# Substitutions in a minibinder against a Chloroflexota hydrogenase maturation protease

The target was a hydrogenase maturation protease from Chloroflexota, possibly one domain of the full protein.

Target sequence: MILVIGYGSTLRTDDAIGHVVAHALDERYSASDVQIITAAQLMPEHAAPISRADHVIFIDANAELPVGQVRIAPVAAADSRAALTHHAAPESLLRSAGLLYGRRPSAQIISIGAESFAFGLSLSPTLRAQVPEIVARADAVVDAVLHAPGGTAAV

Starting minibinder: MRRRRRREAEEAKERLRRLLEILAGQAREHLRRLAEVDPSDPEELLLEVEQFREWLRSAARVVIEQARVVARAER

The two are predicted to dock like this:
Amino acid sequence: MILVIGYGSTLRTDDAIGHVVAHALDERYSASDVQIITAAQLMPEHAAPISRADHVIFIDANAELPVGQVRIAPVAAADSRAALTHHAAPESLLRSAGLLYGRRPSAQIISIGAESFAFGLSLSPTLRAQVPEIVARADAVVDAVLHAPGGTAAV
Amino acid sequence: MRRRRRREAEEAKERLRRLLEILAGQAREHLRRLAEVDPSDPEELLLEVEQFREWLRSAARVVIEQARVVARAER
């Protein structure tokens, strides 16, 4: 079972891109294969569903990437004291899942370049135009995990 | 029996300590963002305050759960 967490403020223009992509993925997969959480931000309570997943895909906006650019990277295990003081919530949640519930799934983050975080209920026109390609990229990540040897079938 | 309970209590306390360290880092980040809000942008302030409040509610729930584990292990 893959857990997808699309997070960001839906009141901050492009910060909603994680929600948009996660909802599009929810339409394509059965709930038994892929479960979707959307939230305004990552929360400590998310450690529990993370601990129950075989793989986690985090999806968020990234102000430092060119708008619409997709970067896919593994989420590194935070196993040092310096990592505990980092404010990167995905790493902290994976550590909390292992700490509290004895299971730390593998994880990736899909970072999507964003140009606006001002108050607003709609994606910027530039980002909105790229949503279909962004969703296609995210879908490829999910599909690769579902069909990988030793992926969800290994649990 | 007392040896197993003592070990379980120490493990639960260590888990809670490590959790509090993780949460402290996240709390500092929320406060940093609040301190950076432009006071002429009240909508931004309200969004940051609401995010901190919701984060704190969630953090408190997890901490309370773990504090109860510690309390039960020590009794």

Every structure and binding outcome described here was computed, not measured.

Design 1. R57Y replaced an arginine on the binder's second helix that formed a salt bridge with target Glu45. Predicted affinity was lower than for the starting design, which remained the baseline. The tyrosine found no steady contact, although binder His30 gained a hydrogen bond to target His87. Removing a positive charge beside the glutamate was the likely cost.

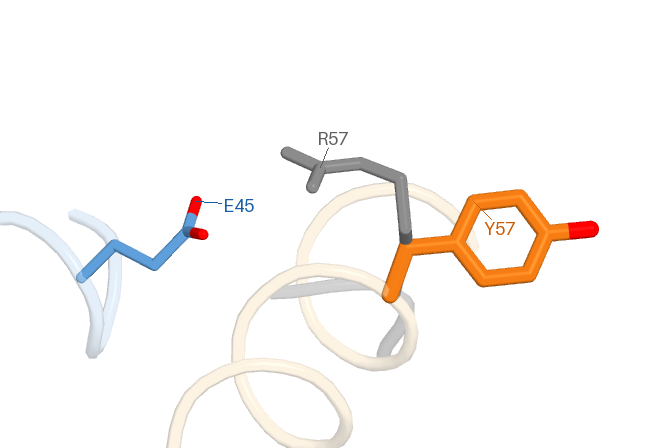
R57Y beside target Glu45, with the old side chain in gray, the new one in orange and the target in blue. Throughout, dashed lines are the polar contacts of just the one model drawn; some don't hold up in repeat predictions, and the text doesn't count them.

Design 2. R15K + A59N changed the binder's Arg15, which lay against target Leu99 from the first helix, and Ala59, which grazed target Pro44 from the second. Computed binding went down sharply, and the complex could not be modelled with confidence. Asparagine may have fitted poorly in the small space of an alanine, but its effect could not be separated from the lysine's.

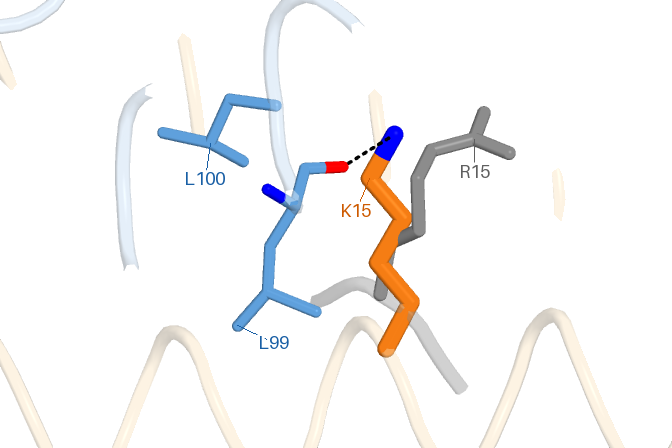
R15K with target Leu99 and Leu100.

Design 3. E21W + Q51N + S58H altered three binder residues. Glu21 had no steady contact, Gln51 touched target Gln41 and made a backbone hydrogen bond with it, and Ser58 sat against target Met43 and Glu45, hydrogen-bonding to the glutamate's backbone and side chain. The design ranked far worse and had no reliable placement. A bulky ring at the closely held position 58 was one plausible cause, and the shorter reach at 51 another.

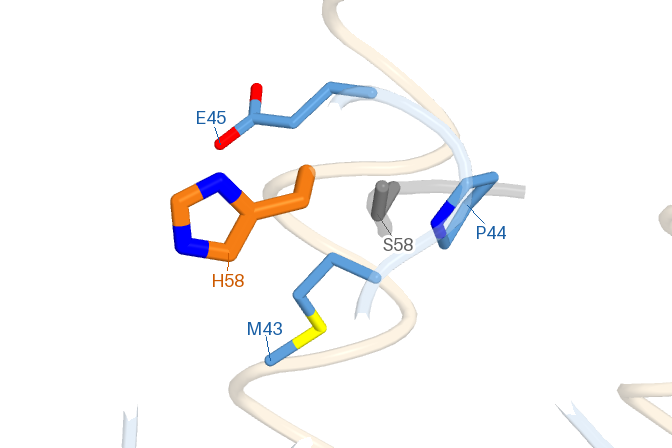
S58H with target Met43, Pro44 and Glu45.

Design 4. R61I removed a binder arginine that both leaned on target Glu45 and formed a salt bridge with it. Predicted affinity was essentially unchanged, so the baseline stood. Isoleucine kept the packing without the charge, and binder Glu65 picked up target Tyr101. This salt bridge seemed dispensable, perhaps because binder Arg57 could still pair with the glutamate.

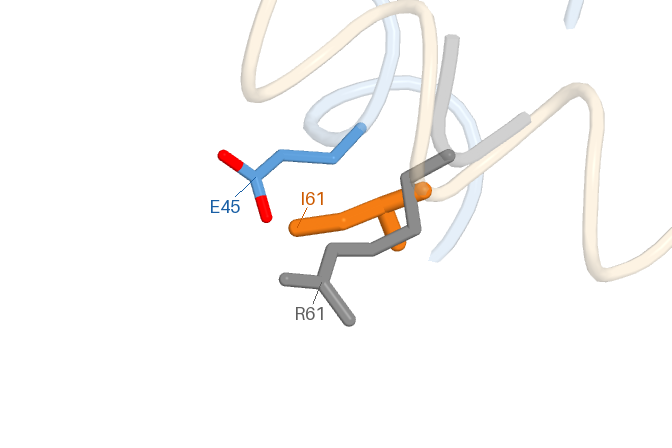
R61I next to target Glu45.

Design 5. R15H exchanged the binder arginine resting on target Leu99 for histidine. It ranked about level with the baseline and was not kept. Histidine held the contact and added a hydrogen bond to the leucine's backbone, while binder Val62 and Glu65 reached target Leu100 and Tyr101. The extra contacts brought no gain, but position 15 evidently did not require arginine.

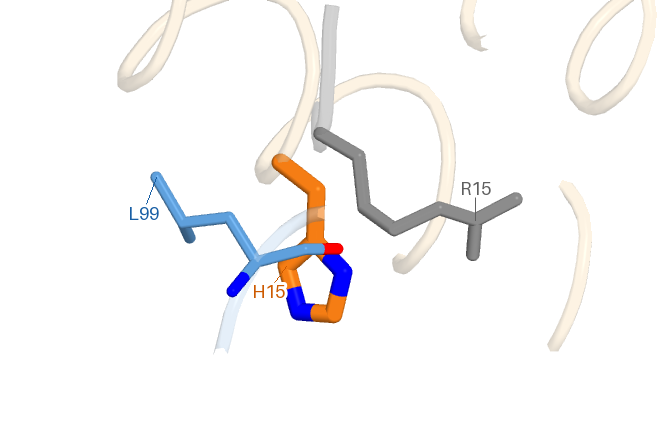
R15H next to target Leu99.

Design 6. E54S + R57H + A59P fell entirely on the binder's second helix. Glu54 had brushed target Gln41 and Met43, Arg57 had paired with target Glu45, and Ala59 had just reached target Pro44. This was expected to be a much weaker binder, with no trustworthy model of the complex. Proline lacks the backbone NH that a helix needs and was the leading suspect, though losing Arg57 could have contributed.

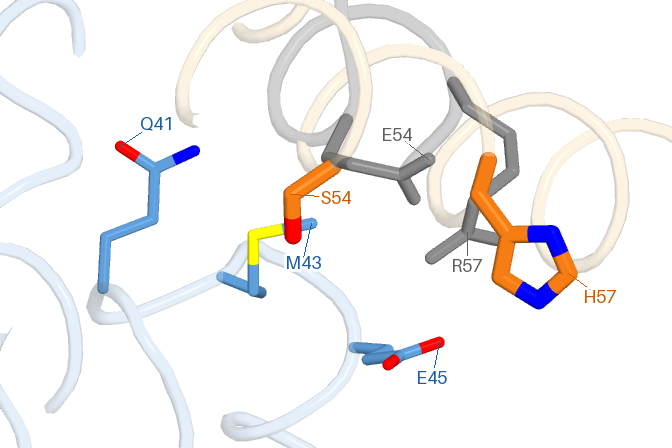
E54S and R57H with target Gln41, Met43 and Glu45.

Design 7. R15L + E29L put leucines on the binder's first helix in place of Arg15, which touched target Leu99, and Glu29, which had no steady partner. The pair was predicted to impair binding. Leu15 kept its predecessor's contact, Leu29 only skimmed target Leu84 and Ala88, and binder Ile22 and Gln26 gained packing around target Ser92. However, binder Glu44 lost its salt bridge to target Arg12, and binder Gln66 left target Leu100. The binder may have shifted, giving up more than it gained.

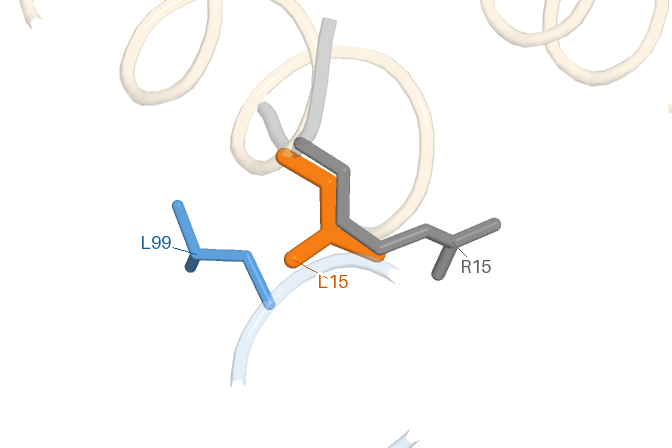
R15L beside target Leu99.

Design 8. Q51K + R61K placed lysines at two positions on the binder's second helix, where Gln51 had engaged target Gln41 and Arg61 had engaged target Glu45. Computed binding went up, and this became the baseline. Lys51 preserved the packing and backbone hydrogen bond, while Lys61 kept the salt bridge but lost the packing. No new contact explained the gain, and neither lysine could be credited alone.

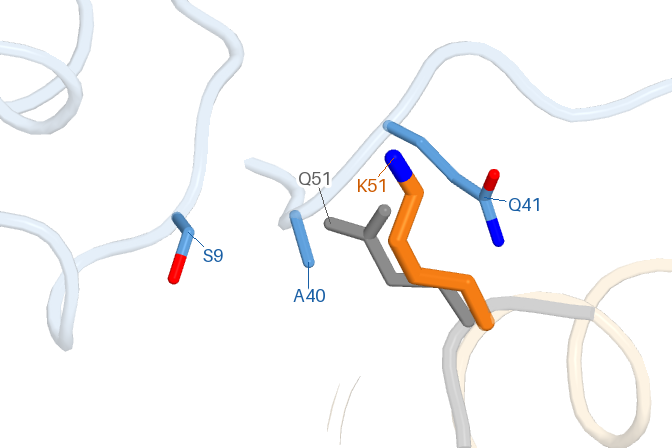
Q51K with target Ser9, Ala40 and Gln41.

Design 9. E44Q + E54R replaced two binder glutamates that made only marginal contact in the new baseline, Glu44 with target Arg12 and Glu54 with target Gln41 and Met43. Computed binding held steady, and neither was adopted. Both replacements stayed marginal. Elsewhere, binder Arg57 lost its salt bridge, binder Arg18 moved away from the like charge of target Arg95, and binder Gln26 and Lys61 gained packing. These changes may have cancelled out.

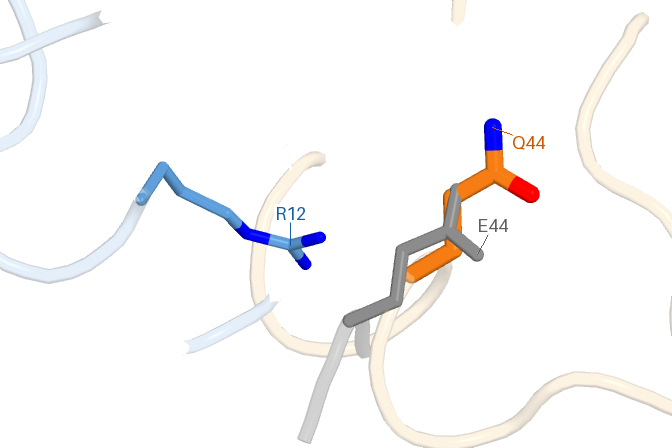
E44Q near target Arg12.

Design 10. R18F + S58A + K61F made three binder positions nonpolar. Arg18 had touched target Leu99 close to target Arg95, Ser58 had hydrogen-bonded to the backbone of target Glu45, and Lys61 had formed a salt bridge with that glutamate. Predicted affinity was much lower. Phe18 spread across target Arg81, Leu84, Arg95 and Leu99, but Ala58 kept only its packing and Phe61 hardly reached Glu45. Since design 4 had tolerated an uncharged residue at 61, the lost hydrogen bond or a poor fit of either ring seemed likelier causes than charge alone.

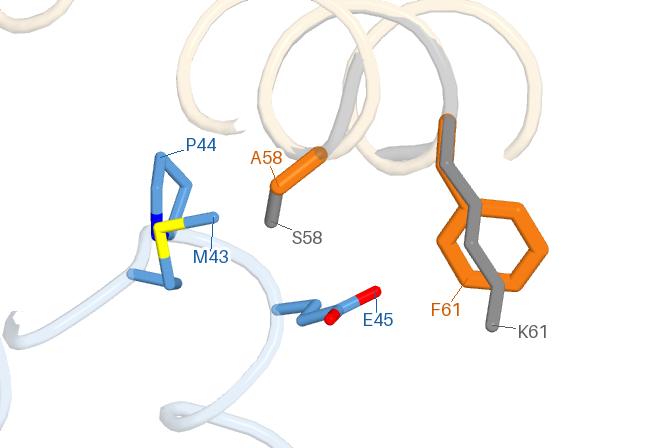
S58A and K61F with target Met43, Pro44 and Glu45.

Design 11. L19K changed only the leucine on the binder's first helix that nestled against target Leu100. The design ranked far below the baseline and gave no dependable binding mode. Lysine probably brought a charge into a hydrophobic contact, where it would have to shed water with nothing to compensate.

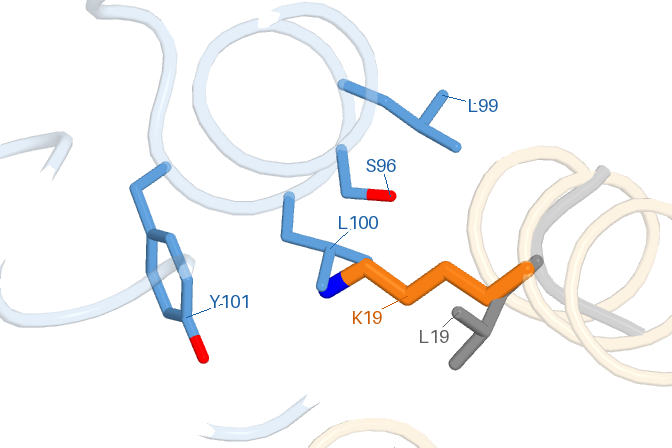
L19K, laid onto the baseline's pose, with target Ser96, Leu99, Leu100 and Tyr101.

Design 12. G25Q + Q26I + V62K altered the binder's Gly25, which had no steady contact, Gln26, which touched target His87 and Ala88 and hydrogen-bonded to target Ser92, and Val62, which lay on target Pro44 and Glu45. Computed binding fell steeply, leaving the binder's position uncertain. Isoleucine could not supply the glutamine's hydrogen bond, and lysine put a long, charged chain against a proline ring. Either might have been responsible.

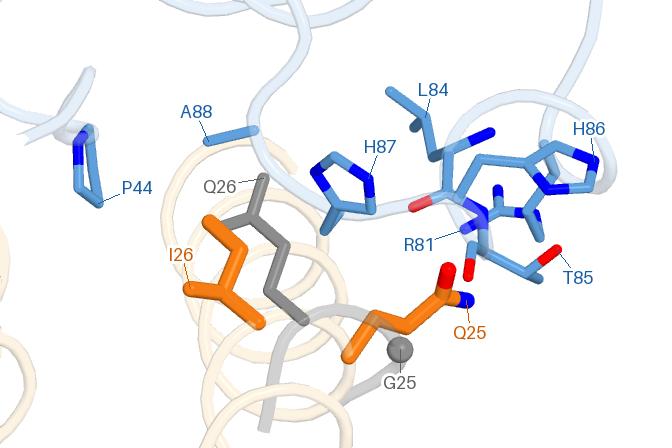
Q26I and G25Q with target Pro44, Arg81, Leu84, Thr85, His86, His87 and Ala88.

Design 13. L47F enlarged a residue on the binder's second helix that touched target Leu11 and Arg12. It was predicted to improve binding and was carried forward as the new baseline. Phenylalanine contacted target Ser9, Arg12 and Phe119, while binder Lys61 gained packing on target Glu45 and binder Arg18 drew away from target Arg95. The broad ring probably filled the space between these target loops better, with arginine and phenylalanine both good neighbors for an aromatic group.

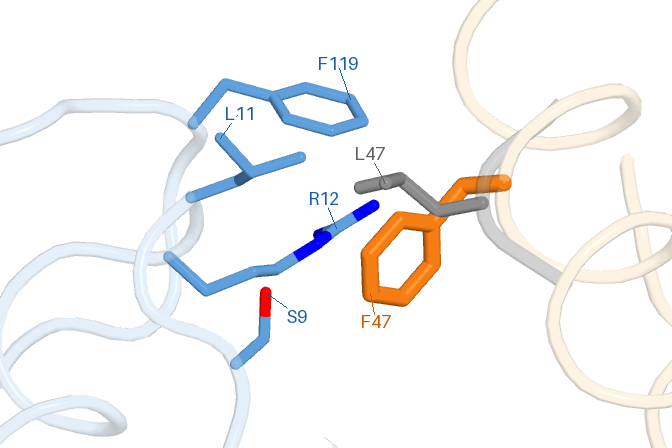
L47F among target Ser9, Leu11, Arg12 and Phe119.

Design 14. L19R + E44A + E54L replaced the binder's Leu19, which rested on target Leu100, Glu44, which now paired with target Arg12 and touched target Phe119, and Glu54, at the fringe of target Gln41 and Met43. A much weaker binder was predicted, and no convincing complex emerged. A charge at position 19 could have been enough, as in design 11, though the alanine also ruled out a salt bridge.

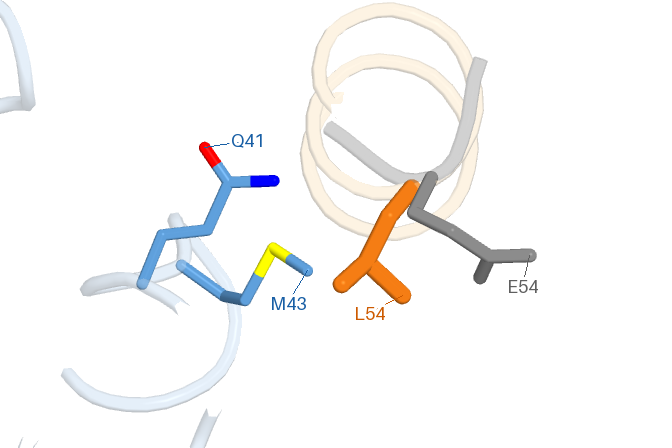
E54L, laid onto the baseline's pose, with target Gln41 and Met43.

Design 15. R33E reversed the charge of a residue on the binder's first helix that had no steady target contact. The ranking scarcely moved, and the baseline was retained. The glutamate touched and hydrogen-bonded to target His87, while binder Lys51 lost its packing on target Gln41. One contact may simply have offset the other.

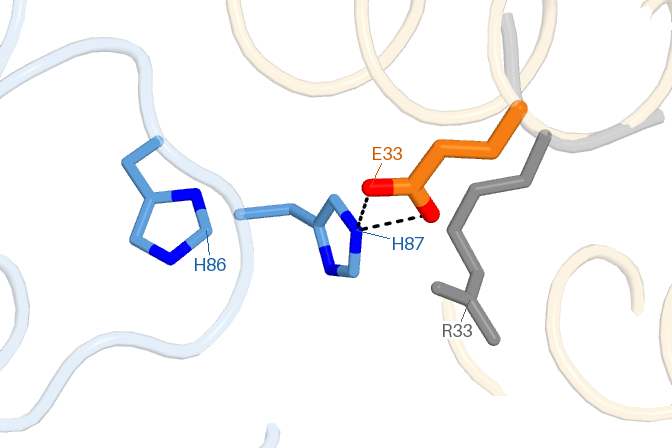
R33E with target His86 and His87.

Design 16. S58N lengthened the binder serine that packed against target Met43 and Glu45 and hydrogen-bonded to the latter. Predicted affinity stayed about the same, so serine was kept. Asparagine maintained the bonds to both the backbone and side chain of Glu45 and also touched target Pro44, while binder Ile22 and Gln26 gained packing around target Ser92. Together with designs 3 and 10, this suggested that the position suited a compact hydrogen-bond donor.

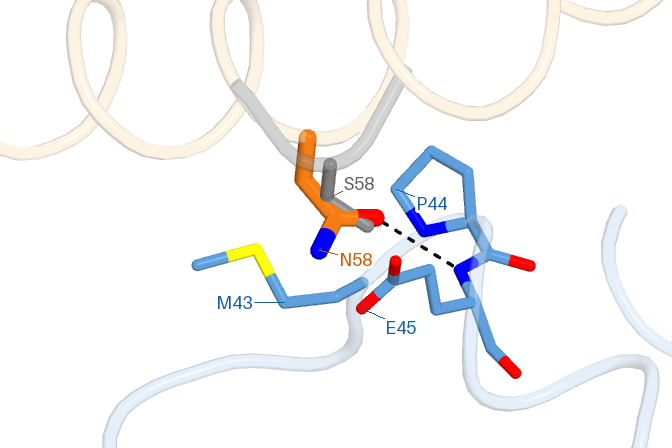
S58N with target Met43, Pro44 and Glu45.

Design 17. R18M swapped another binder arginine lying on target Leu99 for an uncharged chain. It made no appreciable difference to computed binding and was set aside. Methionine preserved the contact, and binder Lys61 lost its packing on target Glu45. The arginine's carbon chain, more than its charge, was probably what served here.

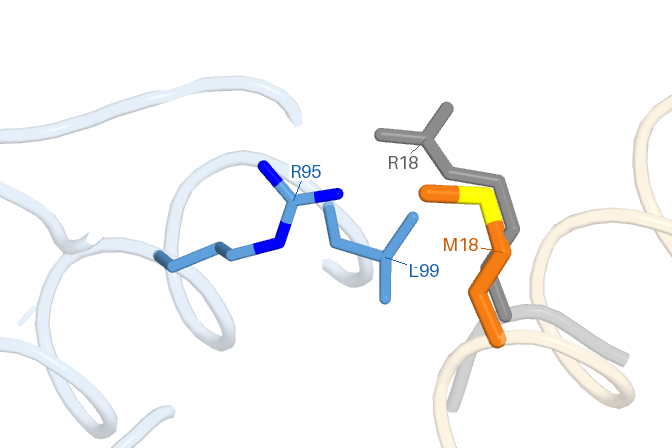
R18M with target Arg95 and Leu99.

Design 18. K13M + P42A + E43Q changed the binder's Lys13 and Pro42, neither in steady contact with the target, and Glu43, which touched target Phe119. The design ranked better and became the baseline. Met13 and Ala42 stayed off the target, Gln43 kept the Phe119 contact, and binder Gln26 gained packing on target Ser92. A neutral amide may have sat more comfortably against the ring, but the contacts did not reveal which substitution mattered.

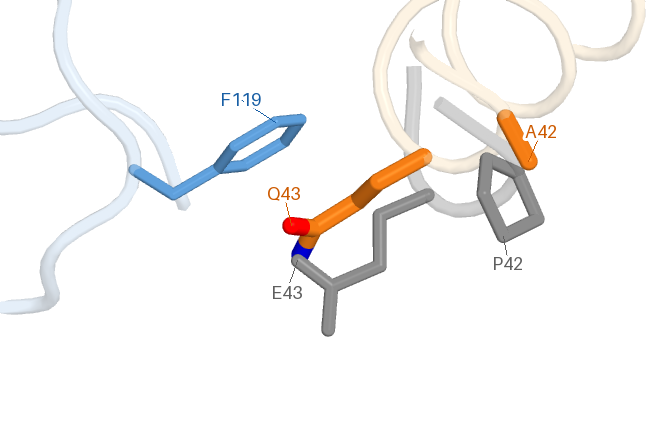
E43Q and P42A with target Phe119.

Design 18 was the best overall, carrying K13M + P42A + E43Q + L47F + Q51K + R61K. Its interface was modelled with confidence, and its predicted affinity was far higher than the starting design's.

Final minibinder: MRRRRRREAEEAMERLRRLLEILAGQAREHLRRLAEVDPSDAQELLFEVEKFREWLRSAAKVVIEQARVVARAER

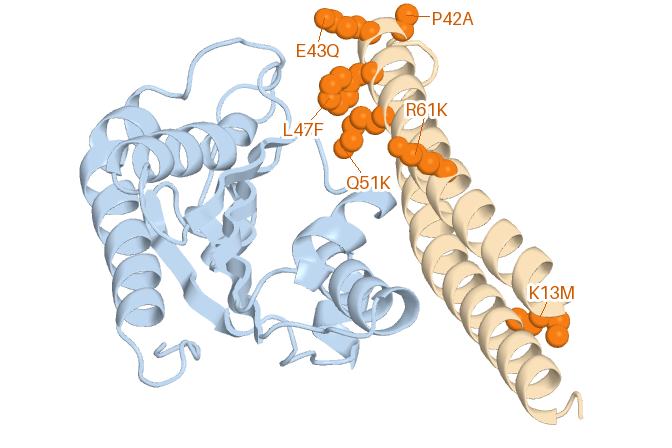
The final complex, with the target in pale blue, the binder in pale orange and the side chains that differ from the start as orange spheres.

The predictions favored a binder that combined hydrophobic packing with a few well-placed polar groups. The clearest preferences were a nonpolar residue at binder position 19, against target Leu100, and an aromatic ring at 47, among target Ser9, Arg12 and Phe119. Binder Leu23, Trp55 and Val62 covered target Pro44 in the final model, although none was tested alone.

Around target Glu45, the models favored a small hydrogen-bond donor at binder position 58, serine or asparagine, and arginine over tyrosine at 57. Lysines at 51 and 61 helped as a pair, though a charge at 61 was not essential. Binder Gln26 and Glu44 supplied polar partners for target Ser92 and Arg12, while positions 15 and 18 accepted histidine and methionine, respectively, against target Leu99.

The predictions argued most directly against a positive charge at binder position 19. On the weaker evidence of combined substitutions, they also disfavored lysine at 62, histidine or alanine at 58, and proline or asparagine at 59. Added contacts alone were a poor guide, since several designs gained them without any rise in predicted affinity.